# A nanobody on the helices of Alba

The starting design was a nanobody modelled against a largely helical face of Alba, a DNA/RNA-binding protein from the TACK group of archaea.

Target sequence: MSEEKQKKPAKEEKTSKPTQTNENIVLIGKKPIMNYVVACLTFFNSGAQKVVIKARGRAISRAVDTVELLRRAFVKDLQLKGISIGTEEVTRGEGQKTNVSTIEITVAK

Starting nanobody: QLQLVESGGGLVQAGGSMRLSCAASRNTVGYAMGWHRQAPGKQRELVAKILMGAILYADSVKGRFTISRDNTKNTVYLQMNSLKVEDTAVYYCAAWDLDTNKSYWGQGTQVTVSS

Co-folded model of the target and the binder:
Amino acid sequence: MSEEKQKKPAKEEKTSKPTQTNENIVLIGKKPIMNYVVACLTFFNSGAQKVVIKARGRAISRAVDTVELLRRAFVKDLQLKGISIGTEEVTRGEGQKTNVSTIEITVAK
Amino acid sequence: QLQLVESGGGLVQAGGSMRLSCAASRNTVGYAMGWHRQAPGKQRELVAKILMGAILYADSVKGRFTISRDNTKNTVYLQMNSLKVEDTAVYYCAAWDLDTNKSYWGQGTQVTVSS
């Protein structure tokens, strides 16, 4: 058995500022809408002031549903800070490329 | 049509604990249930809301109050710990029907926190 024991040099650990993003992001997928509402509330309960809800394709309507349920059931005066829409190119099986619509909804309490 | 009756209020010393109950006259599945309070001379404010396990707390009560729900008893609870004089208020149970946007309110229960 002649496995080389040489490991890569240990990374020098520097005191670097943690990358602190103000991104409280909820990515909408196929789970029940309430799961995404819970994610938003978790951010708000932790002191966050705003949350960004992102979705693409068929999940876009579910992003709107999430924001509206959050507003109607929990945060009556939820502020809609902005909506960004766009297009992403995605690669499918066999290397086919297709365009999919995207949305980002920014809300604040 | 939906009736809410609060109970469990009273006098408690600062630092103490108290549990409020809200009994609903029928099944509240599908309702957002919650507690609000109104201190003398102040506007009514949200304390906590619960819907299908999702919960929102007011900043002033986070870490001290816990809302919970027992659907088999049509009852919502508010466990209040580490009570402060500023928690003194009338506490109201509220239900909000997501389908009709109609809200229902109890008559309130007084909570008084003495120093």

Residues are numbered sequentially along each chain, without an antibody numbering scheme. The nanobody's CDR2 gathered around Alba's hydrophobic Met34, Leu41 and Phe74, and its backbone hydrogen-bonded to Alba's Asn45. CDR3 rested on the target's Arg72 and Ala73. From the framework, Asp59 formed a salt bridge with Alba's Lys109, and Lys62 met Alba's Asn45.

All the structures and binding effects we will discuss were predicted by computation, and none was measured. Each candidate carried one substitution, made in the best design so far, which we will call the current lead.

## The CDR2 strand beside Alba's Asn45

We begin with I55T, at a binder isoleucine whose backbone hydrogen-bonded to Alba's Asn45. The candidate was inferior to the starting design by the score. It yielded no reliable pose, so we cannot say what became of that bond.

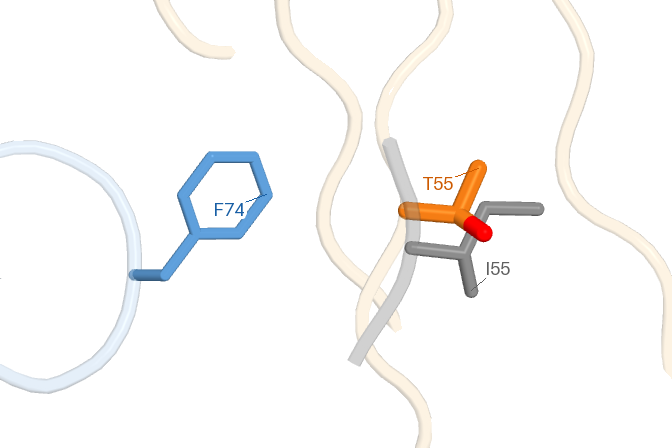
I55T is shown near Alba's Phe74, with the old side chain in gray, the new one in orange and the target in blue. Only one of the repeated predictions is pictured each time, with dashes for its possible hydrogen bonds; some don't hold up in repeat predictions, and the text doesn't count them.

I55Q exchanged the same isoleucine, with its backbone bond to Alba's Asn45, for a longer, polar residue. This was predicted to be deleterious. Gln55 kept the bond, so the contacts did not explain the loss.

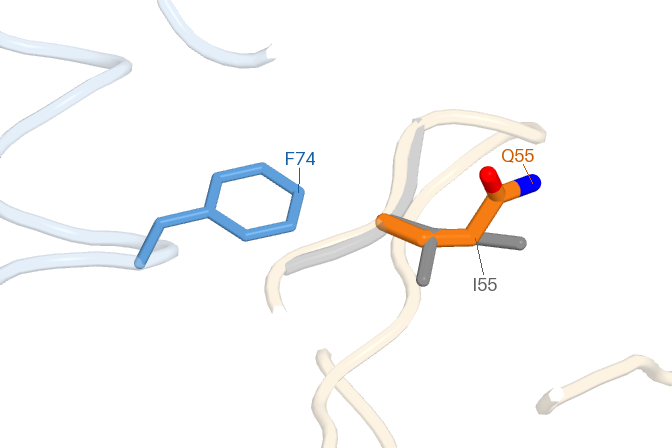
I55Q is shown beside Alba's Phe74.

Next door, L56S replaced a leucine that lay against the target's Leu41 and Phe74. By the score it was far inferior, and the starting design remained the current lead. The complex could not be modelled with confidence. A small, polar serine probably could not cover the hydrophobic surface that leucine had buried.

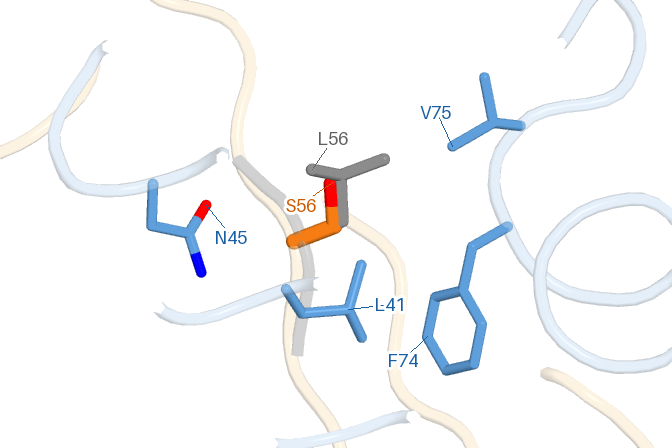
L56S is laid onto the earlier design's pose, among Alba's Leu41, Asn45, Phe74 and Val75.

## CDR3 at Alba's Arg72 and Ala73

In CDR3, W96L put leucine in place of a tryptophan that pressed against Alba's Arg72 and Ala73. The substitution was predicted to be beneficial, and this candidate became the current lead. Leu96 only grazed those residues, but the binder's Ala32 now met Alba's Ala73, and the binder's Asn101 hydrogen-bonded to Alba's Arg72. Removing the bulky ring may have let these neighbours settle closer.

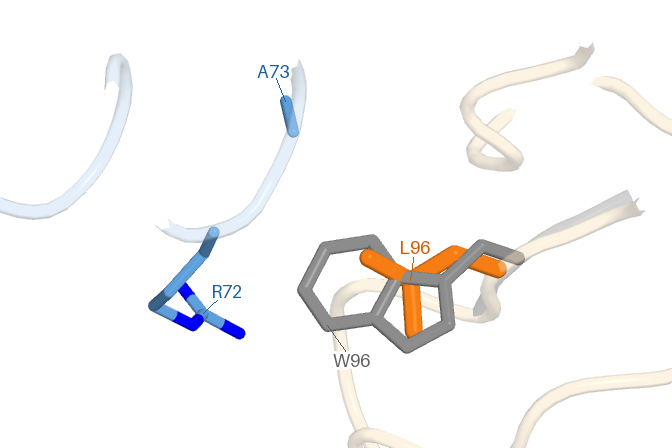
W96L is shown with Alba's Arg72 and Ala73.

L98F changed a leucine that touched the target's Leu69, Arg72 and Ala73 and made a backbone hydrogen bond to that arginine. The result was far inferior by the score. Phe98 retained all of this, but elsewhere the binder lost the hydrogen bonds from its Lys49 to the backbone of Alba's Ala73 and from its Asn101 to Alba's Arg72. The larger ring perhaps nudged the surrounding interface out of position.

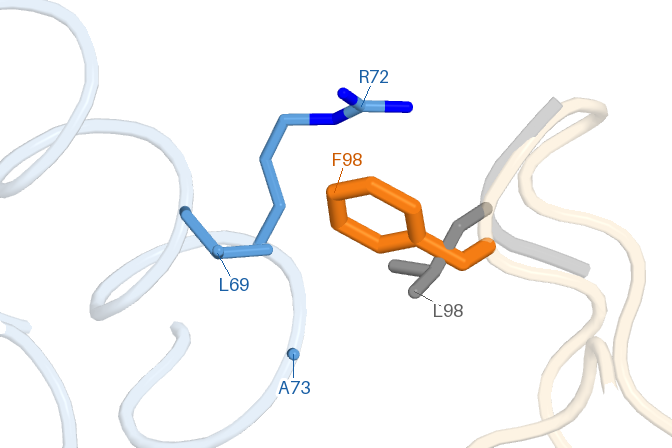
L98F is shown with Alba's Leu69, Arg72 and Ala73.

## Around Alba's Met34, Ala73 and Phe74

Back in CDR2, L51Y introduced an aromatic ring where leucine had contacted Alba's Met34 and Phe74. This candidate was superior by the score and became the current lead, carrying W96L with it. Tyr51 kept both contacts and also reached Alba's Ala73, while the binder's Leu98 lost touch with Alba's Leu69. The broader side chain plausibly covered more of this nonpolar patch.

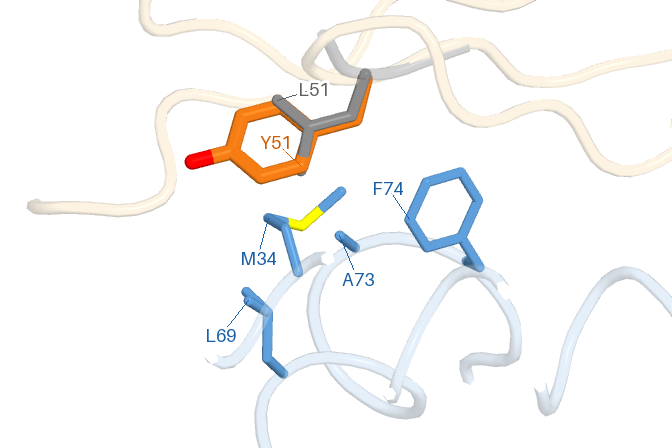
L51Y is shown among Alba's Met34, Leu69, Ala73 and Phe74.

A54I enlarged a binder alanine that sat against the target's Phe74. It was predicted to be strongly deleterious, and no dependable pose emerged. Hydrophobic surroundings do not guarantee spare room, and a space that suited a methyl group was probably too tight for branched isoleucine.

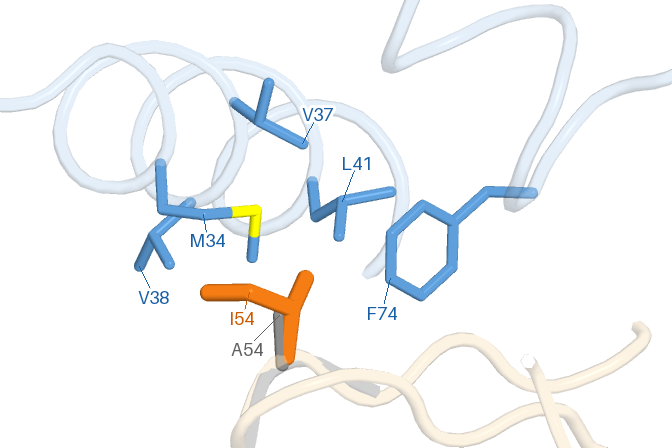
A54I is laid onto the earlier design's pose, with Alba's Met34, Val37, Val38, Leu41 and Phe74.

L98Q placed a polar amide where the binder's leucine rested on Alba's Arg72 and Ala73, with a backbone bond to the arginine. By the score, the candidate was far inferior to the current lead. Gln98 kept that bond, added another hydrogen bond to Arg72 and touched Alba's Leu69, but it left Ala73. Notice that an extra hydrogen bond need not be a net gain: here it apparently failed to repay the loss of leucine's nonpolar fit.

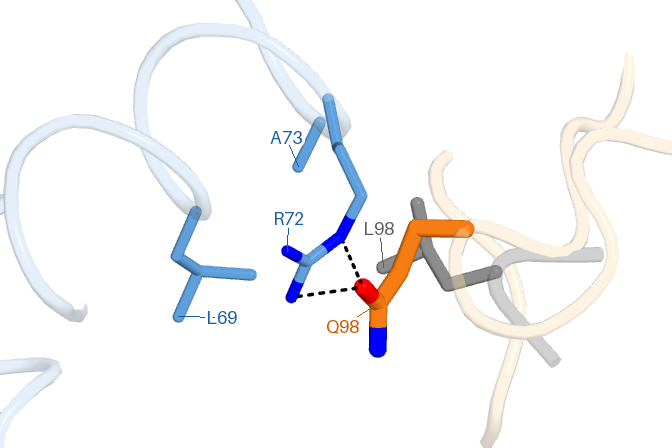
L98Q is shown beside Alba's Leu69, Arg72 and Ala73.

The binder's Lys49 hydrogen-bonded to the backbone of Alba's Ala73 and lay against Alba's Phe74, and K49F exchanged it for an aromatic residue. The predicted effect was strongly deleterious, with the nanobody's placement left uncertain. A phenylalanine side chain offers hydrophobic surface but cannot donate a hydrogen bond, which may have been the difficulty.

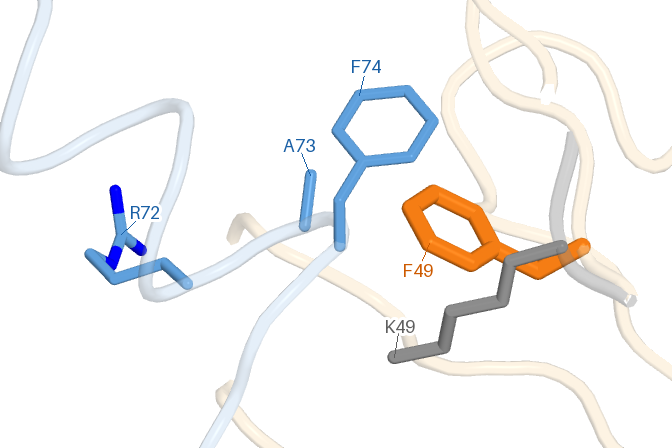
K49F is laid onto the earlier design's pose, near Alba's Arg72, Ala73 and Phe74.

K49D shortened the same side chain, which had reached Alba's Ala73 and Phe74, and reversed its charge. This candidate was far inferior by the score. Asp49 scarcely met either residue. Backbone carbonyls near the end of a helix tend to welcome a positive donor, so a short carboxylate was likely wrong in both reach and charge.

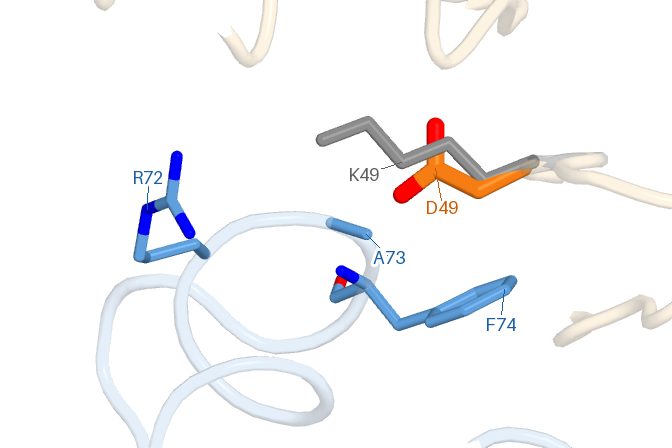
K49D is shown with Alba's Arg72, Ala73 and Phe74.

With K49V, a compact hydrophobic residue took the lysine's place beside the target's Ala73 and Phe74. It was predicted to be strongly deleterious and gave no trustworthy pose. Together, the substitutions here suggested that lysine supplied both a long chain to lie along the ring and an amine to meet the backbone.

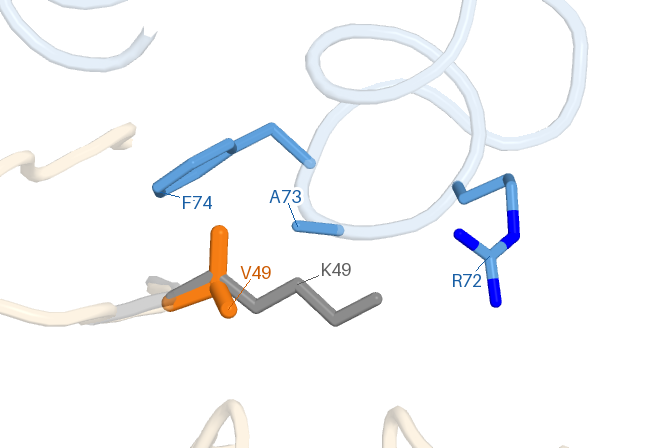
K49V is laid onto the earlier design's pose, beside Alba's Arg72, Ala73 and Phe74.

Y51N replaced the binder tyrosine that spanned Alba's Met34, Ala73 and Phe74. The candidate was far inferior by the score, and its position on the target was unresolved. Since tyrosine had outranked leucine, the likely preference was for a broad, largely nonpolar surface, which asparagine lacks.

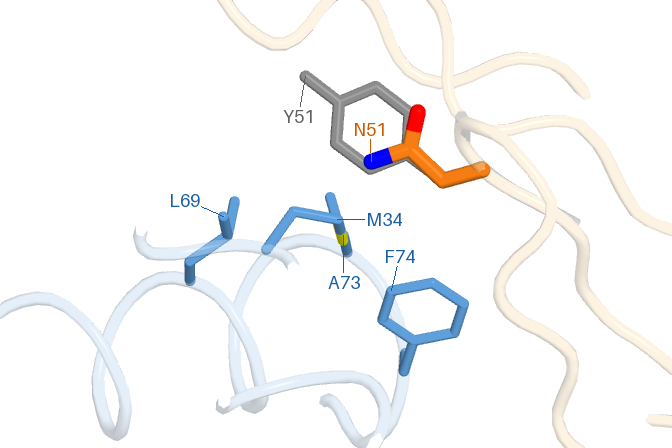
Y51N is shown among Alba's Met34, Leu69, Ala73 and Phe74.

L98W brought the largest side chain to the site where the binder's leucine met Alba's Arg72 and Ala73. This substitution was predicted to be strongly deleterious. There was no convincing pose from which to read contacts, although crowding would fit the results for both tryptophan and phenylalanine.

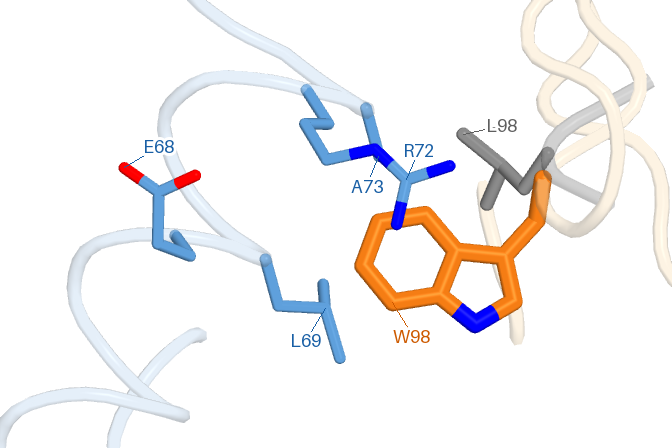
L98W is shown with Alba's Glu68, Leu69, Arg72 and Ala73.

## CDR3 along the edge of the site

L96D put an acidic residue where the binder's leucine only brushed Alba's Arg72. By the score this candidate was superior, and it became the current lead, with Tyr51 retained. Asp96 lay against Alba's Lys76 and formed a salt bridge with it. A position that had contributed little direct contact now had a charged partner, which probably accounted for the gain.

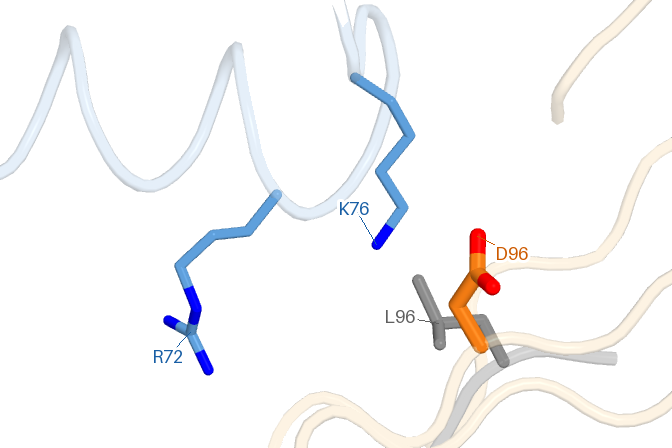
L96D is shown with Alba's Arg72 and Lys76.

N101D gave a negative charge to the binder residue that hydrogen-bonded to Alba's Arg72. It was predicted to be neutral, so the current lead kept its asparagine. Asp101 made a salt bridge with the same arginine. Perhaps the added attraction was offset by the cost of taking a charge partly out of water.

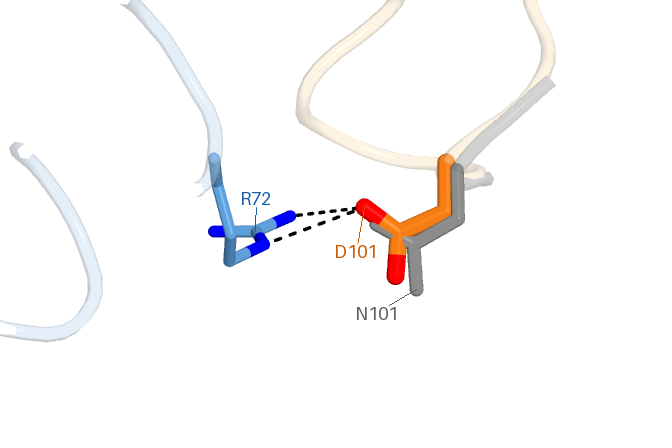
N101D is shown beside Alba's Arg72.

## The CDR2 strand and the interface margins

I55T was now made in the current lead, where the binder's Ile55 still had its backbone bond to Alba's Asn45. The two designs were about level by the score, and isoleucine stayed. Thr55 preserved the bond, although the binder's Lys49 no longer packed against Alba's Ala73 and the binder's Asn101 lost its bond to Alba's Arg72. Recall that this substitution was inferior in the starting design. The intervening changes may have made the interface more tolerant.

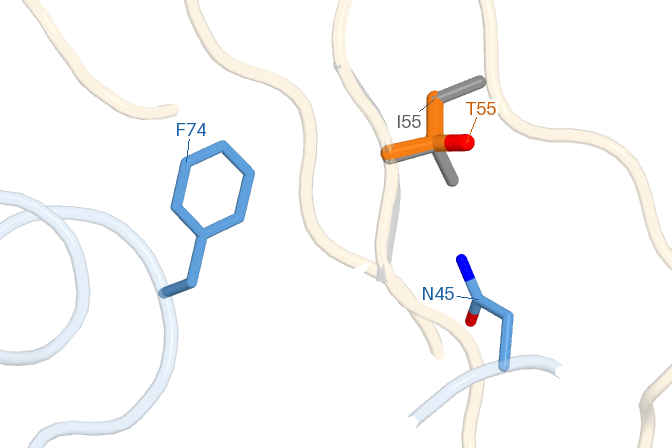
I55T is shown with Alba's Asn45 and Phe74.

In CDR3, D99E lengthened an aspartate that made only glancing contact with the target's Arg72. The predicted effect was neutral, and the substitution was not carried forward. Glu99 was just as marginal, suggesting that the extra reach found no useful partner.

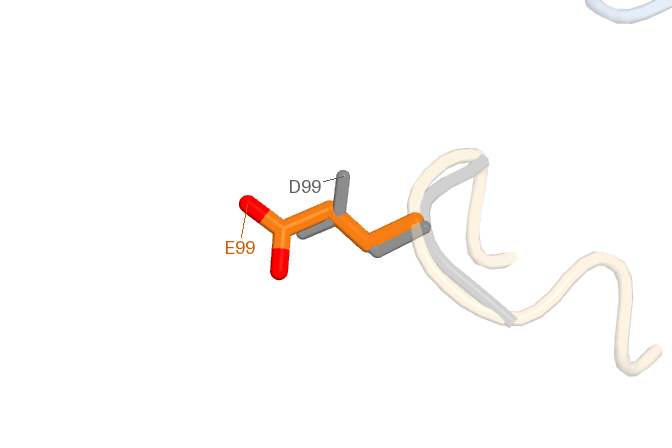
D99E is shown with no target residue near enough to be drawn.

Y57N removed the ring from a binder residue whose backbone hydrogen-bonded to Alba's Asn45. By the score it was comparable to the current lead, which stayed in place. Asn57 kept the bond, as one might expect of a main-chain interaction. The binder's Lys62 lost its hydrogen bond to the backbone of Alba's Phe44 and its packing against Alba's Asn45, apparently at little cost.

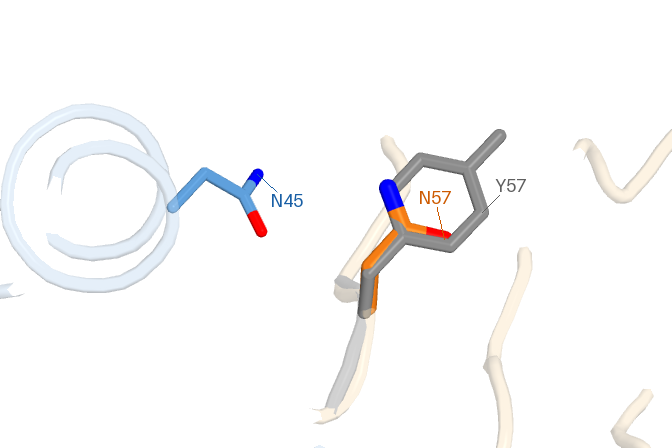
Y57N is shown beside Alba's Asn45.

In CDR1, V29S replaced a valine that had no consistent contact with Alba. It was predicted to be neutral and was not adopted. Ser29 made no lasting contact either, so the position probably lay outside the working interface.

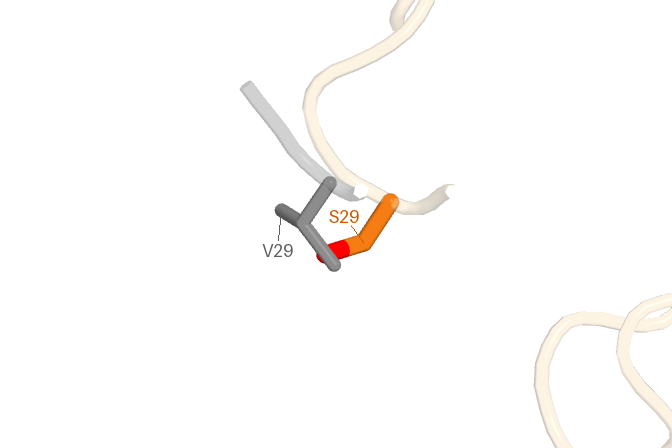
V29S is shown with no target residue within drawing distance.

## The whole interface

The best design overall was the candidate produced by L96D. It differed from the start by L51Y and W96D, the latter reached by way of leucine. It was far superior to the starting design by the score, and its interface was modelled with confidence.

Final nanobody: QLQLVESGGGLVQAGGSMRLSCAASRNTVGYAMGWHRQAPGKQRELVAKIYMGAILYADSVKGRFTISRDNTKNTVYLQMNSLKVEDTAVYYCAADDLDTNKSYWGQGTQVTVSS

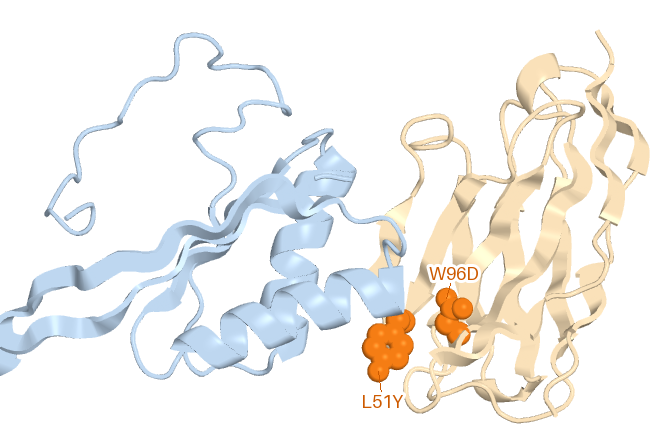
The final complex is shown with Alba in pale blue, the nanobody in pale orange and the side chains changed from the start, Tyr51 and Asp96, as orange spheres.

So what did this face of Alba want from a binder? The predictions favored close, nonpolar coverage of its Met34, Leu41, Ala73 and Phe74. On the nanobody, that meant a broad aromatic residue at 51, a small alanine at 54 and a leucine at 56, with Met52 and Ala32 making contacts whose importance went untested. They also favored the binder's Lys49, long enough to reach the backbone of Alba's Ala73, and the medium-sized, aliphatic Leu98 against Alba's Arg72 and Ala73.

Around that core, the predictions favored an aspartate at binder position 96 to pair with Alba's Lys76, while either asparagine or aspartate at 101 suited Alba's Arg72. Binder positions 55 and 57 held Alba's Asn45 through the backbone and each tolerated a polar replacement in the final design, although isoleucine was the safer choice at 55. The framework's Asp59 and Lys62 added polar contacts and were never varied.

The changes to avoid, by these predictions, were added bulk at binder positions 54 and 98, small polar residues at 51 and 56, glutamine at 98, and the loss of lysine at 49.